Side-chain changes in a minibinder against a Symbiobacterium protease

The starting design is a helical minibinder of 76 residues that lays its first and third helices against a hydrogenase maturation protease from Symbiobacterium. The structures and binding outcomes described here are all computer predictions, not measurements.

Target: MSVYEHVPLPVAVRKVLRGRVVVVGVGNPGRGDDGAGPRVARMLARHLPPAPPLEAGGDRIVAAIAAETTPEAEVGRIAGLRPDVVLLVDAVDFGAPPGSSCLFDEEDLVARSGWSSHRPPMTLLMQYLAARTGARVLLLGIQPADVGWSARMTEPVRAATSAVARCLCRWSEGGDARA

Starting binder: RRRRRDDDDASDRRQVALLLSMLRWFHENVGIDIDLDYDELEGMPVATQLRRLKEILSRLRPRFRDYNAARARAAA

Structure prediction before any mutation:
Amino acid sequence: MSVYEHVPLPVAVRKVLRGRVVVVGVGNPGRGDDGAGPRVARMLARHLPPAPPLEAGGDRIVAAIAAETTPEAEVGRIAGLRPDVVLLVDAVDFGAPPGSSCLFDEEDLVARSGWSSHRPPMTLLMQYLAARTGARVLLLGIQPADVGWSARMTEPVRAATSAVARCLCRWSEGGDARA
Amino acid sequence: RRRRRDDDDASDRRQVALLLSMLRWFHENVGIDIDLDYDELEGMPVATQLRRLKEILSRLRPRFRDYNAARARAAA
């Protein structure tokens, strides 16, 4: 169980995100709710200003990347952005109602590896990104209802991706006041 | 009624390739020994390949964590 499982997302986000944040959406857009991560990343990317120079400081999302099923292909770009945090967004079965969201660190996912039997082992990706970037790596999981091929994203997951994107955008917009 | 099984297998094969690329990086750049017969693995069904790679990840997790923790201390 993640320590954030019963914490509202805006509260959890304020506790764990700091500095330069890169959001990476993982999942297959062709498989219904498995497209949740890339959808969040694309929604964020439309609202982000150009990445600031490293000297600017402050808490903000400096990029949102819809990496889909090949997040390792983005590792060079992610590292070049010099993140303090890499936030992966992906559909995760953690036993909650569809559209629920929760933050996980790598240790939380090890405890839950049986829940994601049909998903790639996210723990290796998280450790690989930490090794390549030096950043803290976290996962924002969105509980899916249906990940079948050609399925449309279900309404609760669609609403959740919008709410998550808004929450992250608001955190980033408020970052100068926190710095 | 037709399921797109071939699409599921293609996705699983990409996941295997991702895992192997990442494990190879750790082996080559960190020196973590990956005890894996690649020819034997390649001959298995893709679902079995994924299961075997997850088992390897579980065994190597402490080594990955030790490396990342040491790296984080050096960067602080």
């Amino acid at each position: 169980m993640s320590v954030y499982e019963h914490v509202p997302l805006p509260v959890a986000v304020r506790k764990v995100l700091r500095g330069r944040v890169v959001v990476v959406g993982v999942g297959n857009p062709g498989r219904g709710d498995d497209g949740a991560g890339p959808r969040v990343a694309r929604m964020l990317a439309r609202h982000l200003p150009p990445a600031p120079p490293l000297e600017a400081g402050g808490d903000r999302i400096v990029a949102a990347i819809a990496a889909e099923t090949t997040p390792e292909a983005e590792v060079g770009r992610i590292a070049g952005l010099r993140p303090d945090v890499v936030l992966l967004v992906d559909a995760v079965d953690f036993g909650a109602p569809p559209g629920s969201s929760c933050l996980f660190d790598e240790e939380d996912l090890v405890a839950r590896s049986g829940w994601s039997s049909h998903r790639p082992p996210m723990t290796l990706l998280m450790q690989y990104l930490a090794a390549r970037t030096g950043a803290r790596v976290l996962l924002l999981g969105i509980q899916p209802a249906d990940v079948g091929w050609s399925a449309r994203m279900t309404e609760p997951v669609r609403a959740a991706t919008s709410a998550v994107a808004r929450c992250l955008c608001r955190w980033s917009e408020g970052g100068d006041a926190r710095a | 009624r037709r399921r797109r099984r071939d699409d599921d297998d293609a996705s699983d094969r990409r996941q295997v390739a991702l895992l192997l690329s990442m494990l190879r990086w750790f082996h080559e750049n960190v020196g973590i020994d990956i005890d894996l017969d690649y020819d034997e693995l390649e001959g298995m069904p893709v679902a079995t390949q994924l299961r075997r790679l997850k088992e390897i990840l579980s065994r190597l997790r402490p080594r990955f964590r030790d490396y990342n923790a040491a790296r984080a201390r050096a960067a602080a």

The binder's M22, W25, F26, L57 and F64 cover a target helix bearing L124, L125, Q127, Y128 and A131. At that helix's far end, binder N68 and R71 hydrogen bond to its backbone. Binder Q15, L19 and K54 meet the target loop from S117 to P121, and binder D8 and R61 form salt bridges with target R31 and E106, respectively. Each candidate is compared with the baseline, the best design up to that point.

With R4M+F64Y+Y67H, predicted affinity falls sharply, and the binder has no reliable placement on the target. In the baseline, R4 rests on target W149, F64 on L124 and Q127, and Y67 on A131. More polar rings at 64 and 67 may suit that surface poorly, but the three changes cannot be separated.

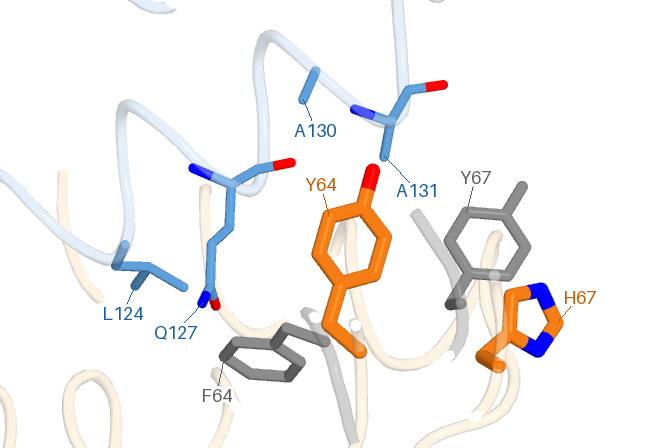
F64Y and Y67H, overlaid on the earlier pose near target L124, Q127, A130 and A131, with old side chains gray, new ones orange and target residues blue. Each close-up shows one of several predicted models, with close polar atoms joined by dashes; a bond that most other predictions lack is treated as absent in the text.

N68D is a far poorer predicted binder, with no trustworthy pose. The asparagine hydrogen bonds to the backbone of target Q127 and A131. Aspartate has nearly the same shape but cannot donate hydrogen bonds, and its charge would probably sit badly among the carbonyls at the end of a helix.

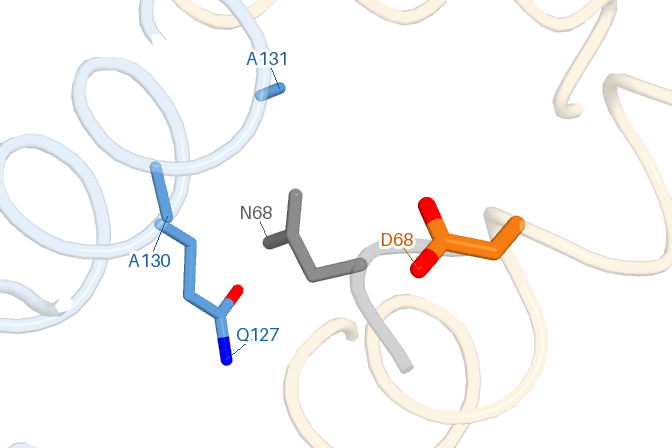
N68D, overlaid on the earlier pose beside target Q127, A130 and A131.

R71Q is predicted to destabilize the complex severely, leaving its geometry uncertain. The arginine hydrogen bonds to the backbone of target A131. A helix's C-terminal end favors positive charge, so the shorter, neutral glutamine plausibly gives up both reach and electrostatic attraction.

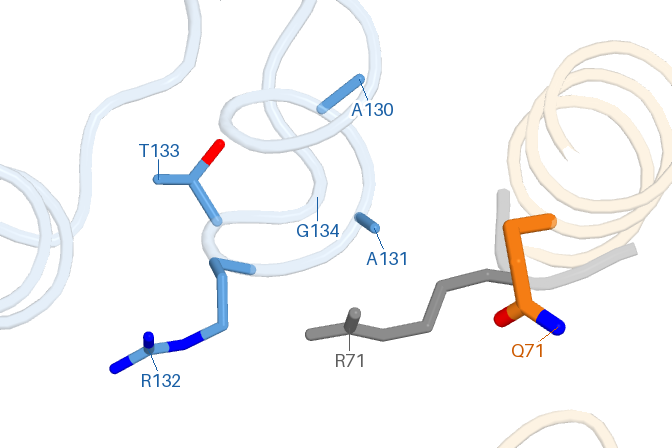
R71Q, with target residues A130 through G134.

S11E+M22I outperforms the starting design in silico and becomes the baseline. Where S11 had no consistent contact, the glutamate grazes target H118 and R119. I22 keeps the methionine's packing on target L124 and Y128 but lets go of L125, while binder L18 picks up P120. A compact hydrophobic residue may seat the helix well, or the acid may suit its basic neighbors. Either change could be responsible.

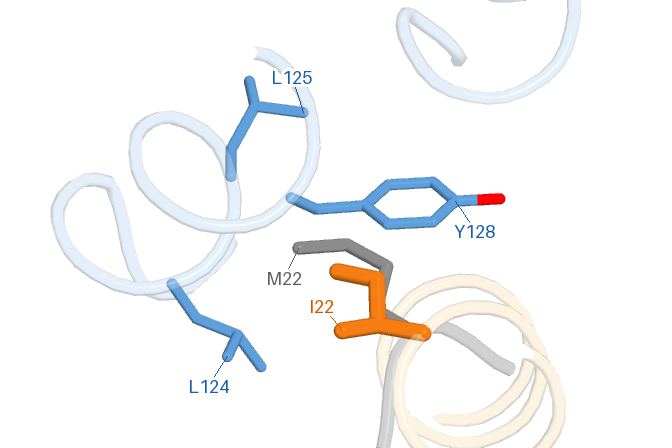
M22I against target L124, L125 and Y128.

R61I leaves predicted affinity about where it was, and is not kept. The arginine's salt bridge to target E106, packing on V110 and backbone hydrogen bond with Q127 give way to isoleucine packing on L124. Binder L19, K54 and R65 gain contacts too. The salt bridge seems dispensable, at least when other interactions replace it.

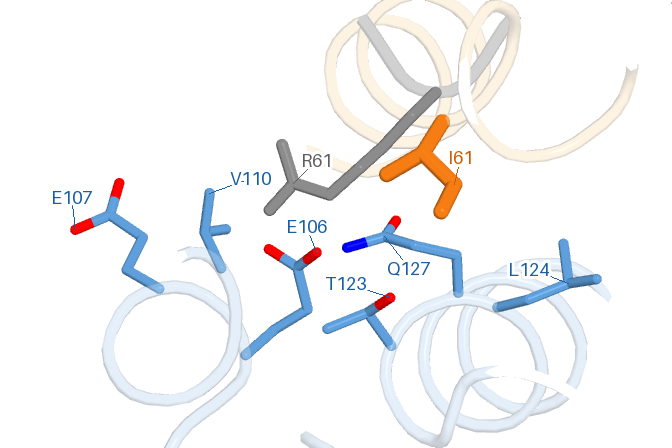
R61I near target E106, E107, V110, L124 and Q127.

N68I underperforms in silico, so the asparagine stays. Isoleucine packs on target Q127, A130 and A131 but cannot make the hydrogen bonds to their backbone. Taken with the aspartate result, this suggests that the position needs a hydrogen bond donor and that filling the space is not enough.

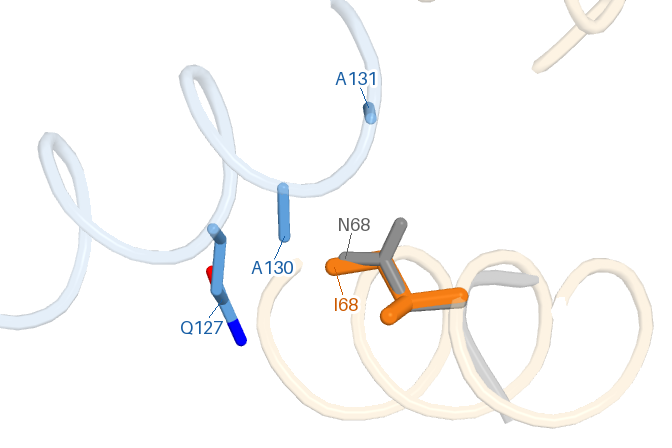
N68I beside target Q127, A130 and A131.

Predicted affinity rises with L18M, which is carried forward. Methionine retains the leucine's contacts with target E72 and P120 and extends to P71, probably because it is longer and unbranched. Nearby, binder D8 gains a hydrogen bond to target W149, and binder E11 pairs with R31, though it also approaches the like-charged D34. Binder R61 loses its backbone hydrogen bond with Q127.

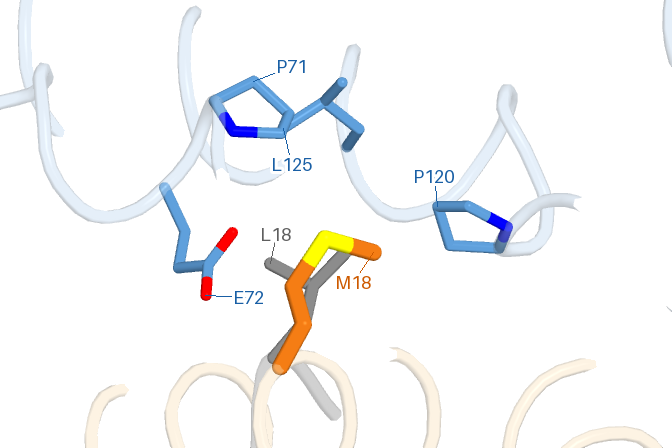
L18M among target P71, E72, P120 and L125.

L19M is predicted to be helpful and joins the baseline. Leucine packs on target P121, whereas methionine spans both P121 and L124. The flexible chain appears to link the loop and the helix in a continuous nonpolar patch. Binder R61 loses a salt bridge to target E107 along the way.

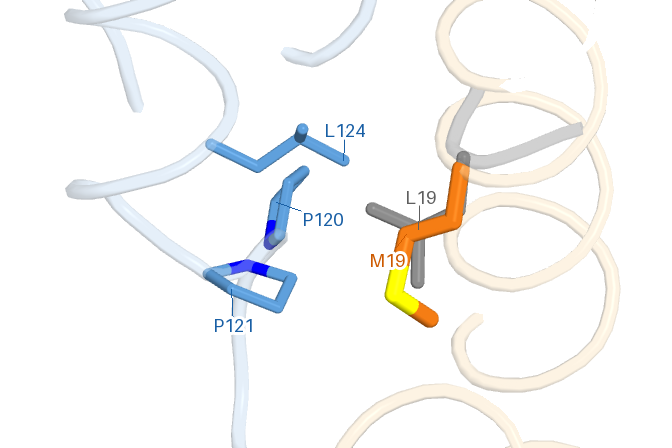
L19M beside target P120, P121 and L124.

R4D+K54R+L57T is a better predicted binder, and all three changes are retained. In this baseline K54 only packs on target P121. Arginine keeps that contact and hydrogen bonds to the backbone of S117 and R119, as the lysine did at the start. The smaller T57 stays on target L124 but leaves P121, and D4 just brushes W149, where R4 no longer had a lasting contact. Arginine's grip on the loop is an appealing explanation, but no candidate isolates it.

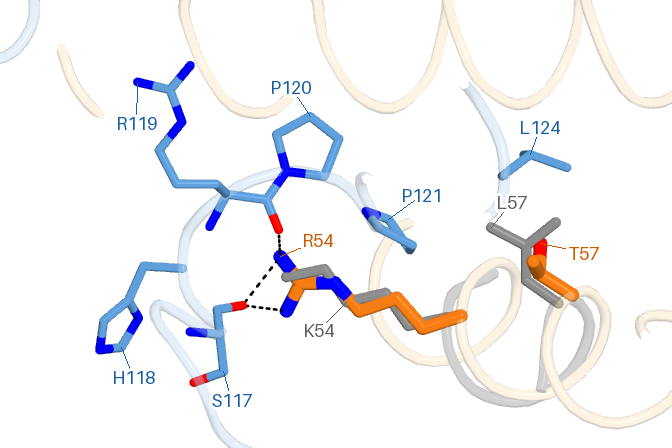
K54R and L57T, with target S117 through P121 and L124.

D7K+M18Q+F64I performs much like the baseline in silico and is set aside. K7 lies on target W149, as the aspartate did. Q18 trades packing on P71 for hydrogen bonds to target E72 and the T69 backbone. I64 keeps target Q127 but loses L124, and binder I22 slips off L125, which it touches in this baseline. In this combination, the ring at 64 seems replaceable.

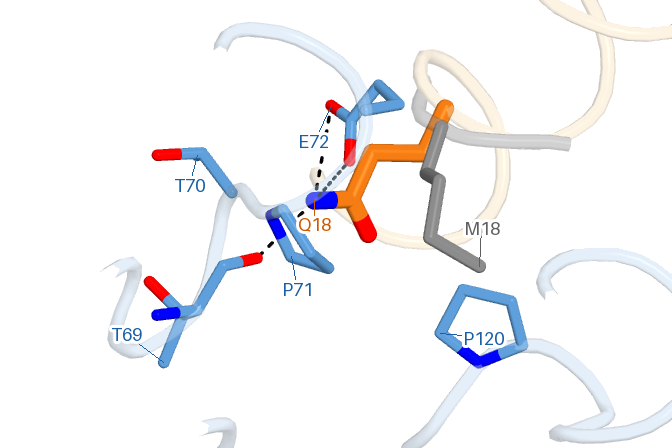
M18Q near target T69, P71, E72 and P120.

D8Q+E11R+N68H is predicted to be harmful, and the baseline stands. Q8 loses the hydrogen bond to target W149. R11 puts a positive charge beside target R31 in place of a salt bridge, although binder D7 now pairs with that arginine. H68 hydrogen bonds to target Q127 but lacks the asparagine's bonds to the backbone. Charge repulsion and the lost backbone bonds are both plausible causes.

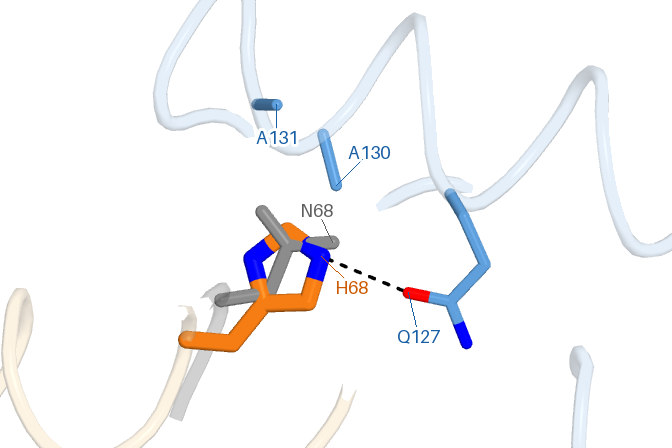
N68H beside target Q127, A130 and A131.

A72R makes no appreciable difference to predicted binding and is not adopted. Neither alanine nor arginine at this binder position holds a contact with the target. Packing around target P120 and P121 shifts a little, with no evident link to the change.

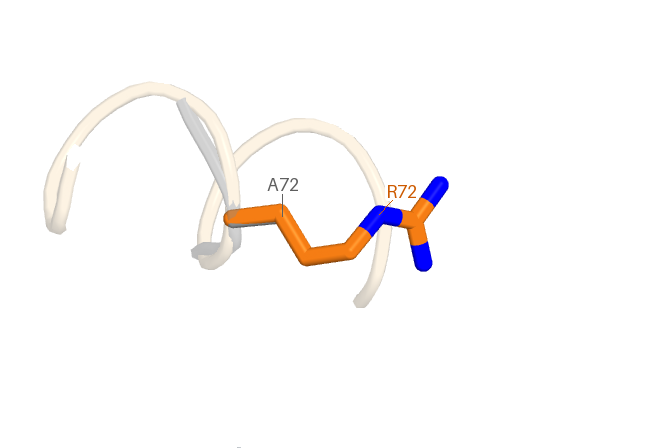
A72R, with no target residue close enough to be drawn.

D8N is predicted to be harmless but brings no gain, so aspartate remains. Asparagine preserves the hydrogen bond to target W149 and also packs against it, while binder contacts along the target's R119 to P121 stretch rearrange. The negative charge at 8 appears unnecessary in this baseline.

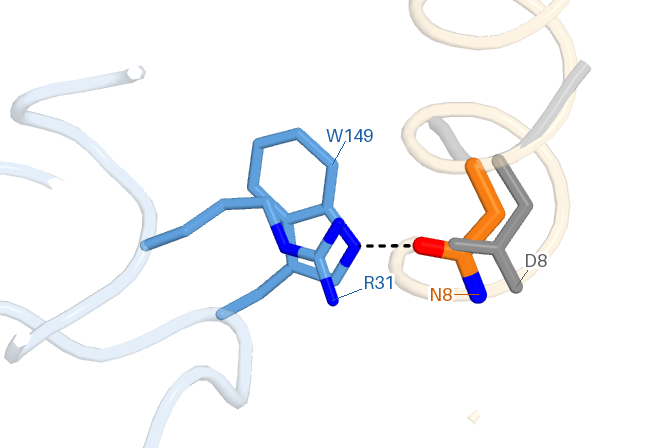
D8N near target R31 and W149.

With D7K alone, predicted affinity holds steady, and the baseline is unchanged. Lysine packs on target W149 as aspartate does, and binder E11 and R14 add hydrogen bonds to target N28 and T69, respectively. Tolerance of a charge reversal suggests that this contact depends little on the tip of the side chain.

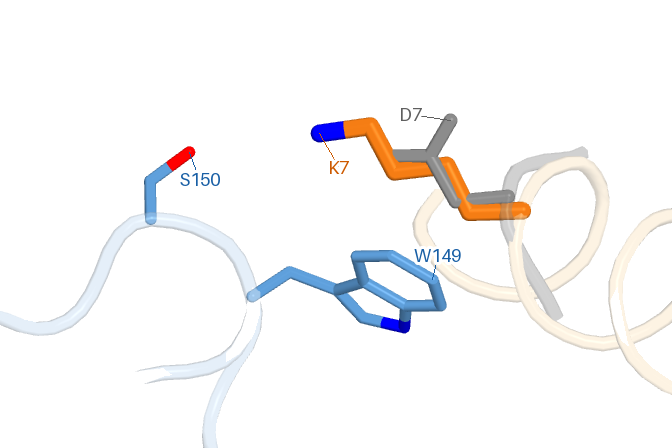
D7K near target W149 and S150.

M18Q+A72R comes out level with the baseline in silico and is not taken up. Glutamine again hydrogen bonds to target E72 and the T69 backbone, and packs on E72 and P120 while giving up P71. Binder R72 stays clear of the target, and binder I22 loses L125. The new polar bonds may offset the lost packing.

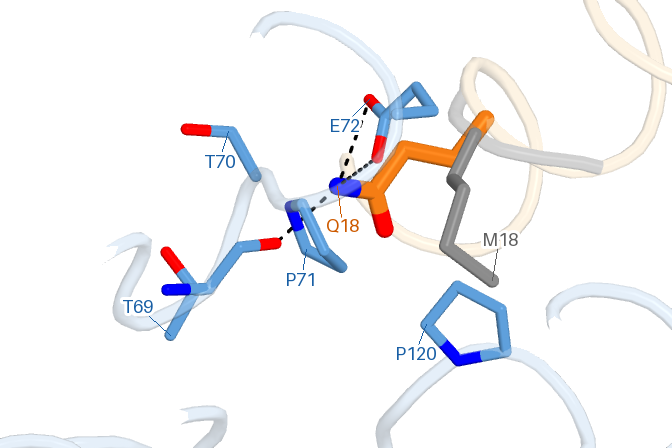
M18Q, from the candidate that also carries A72R, near target T69, P71, E72 and P120.

M18Q by itself is neither a better nor a poorer predicted binder, and methionine stays. Here glutamine packs on and hydrogen bonds to target E72, without the contacts to P71 and P120, and binder I22 again leaves L125. Glutamine and methionine are similar in length and both are slender, so reach may matter more than polarity at this partly polar site.

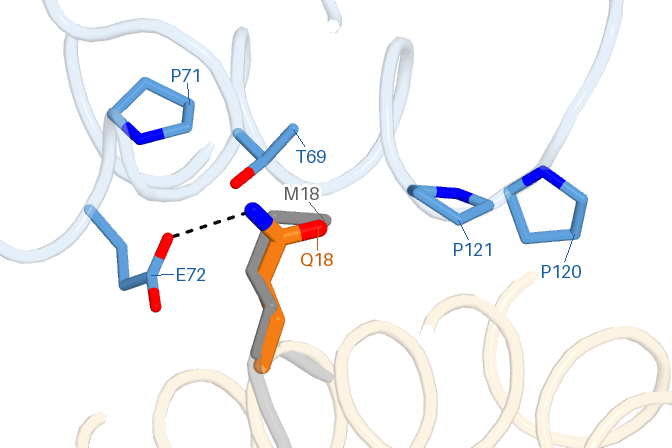
M18Q near target T69, P71, E72, P120 and P121.

The best design overall carries R4D+S11E+L18M+L19M+M22I+K54R+L57T. It is a far better predicted binder than the starting design, and its interface is modelled with confidence.

Final binder: RRRDRDDDDAEDRRQVAMMLSILRWFHENVGIDIDLDYDELEGMPVATQLRRLREITSRLRPRFRDYNAARARAAA

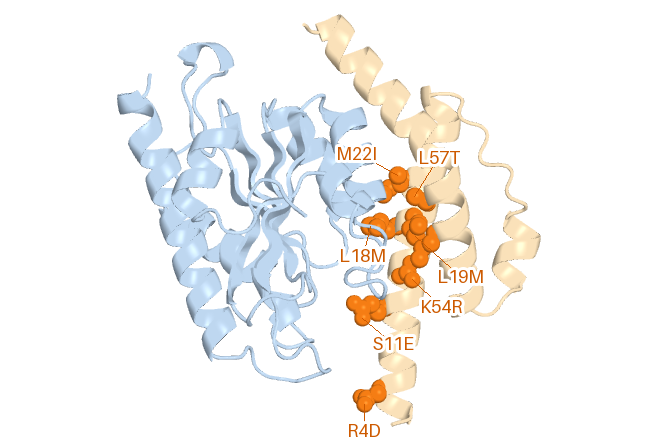
The final complex, with the target pale blue, the binder pale orange and the side chains that differ from the start shown as orange spheres.

Above all, the predictions favor hydrogen bond donors facing the target's backbone from Q127 to A131, with asparagine at binder position 68 and arginine at 71. Aspartate or isoleucine at 68 and glutamine at 71 are each predicted to weaken binding on their own. The target face around L124 and Y128 takes hydrophobic packing from binder I22, W25, F26 and F64, although 25 and 26 were never varied. Long, flexible side chains suit the target's prolines, with methionine at binder position 19 and methionine or glutamine at 18.

The predictions also favor arginine at binder position 54 against the target loop, and glutamate at 11 near target R31, though each arrived with other changes. Arginine at 11, histidine at 68, and tyrosine at 64 with histidine at 67 call for caution, since they appear only in combinations with lower predicted affinity. Binder positions 7, 61 and 72 tolerate the replacements tried, and position 8 accepts asparagine as readily as aspartate.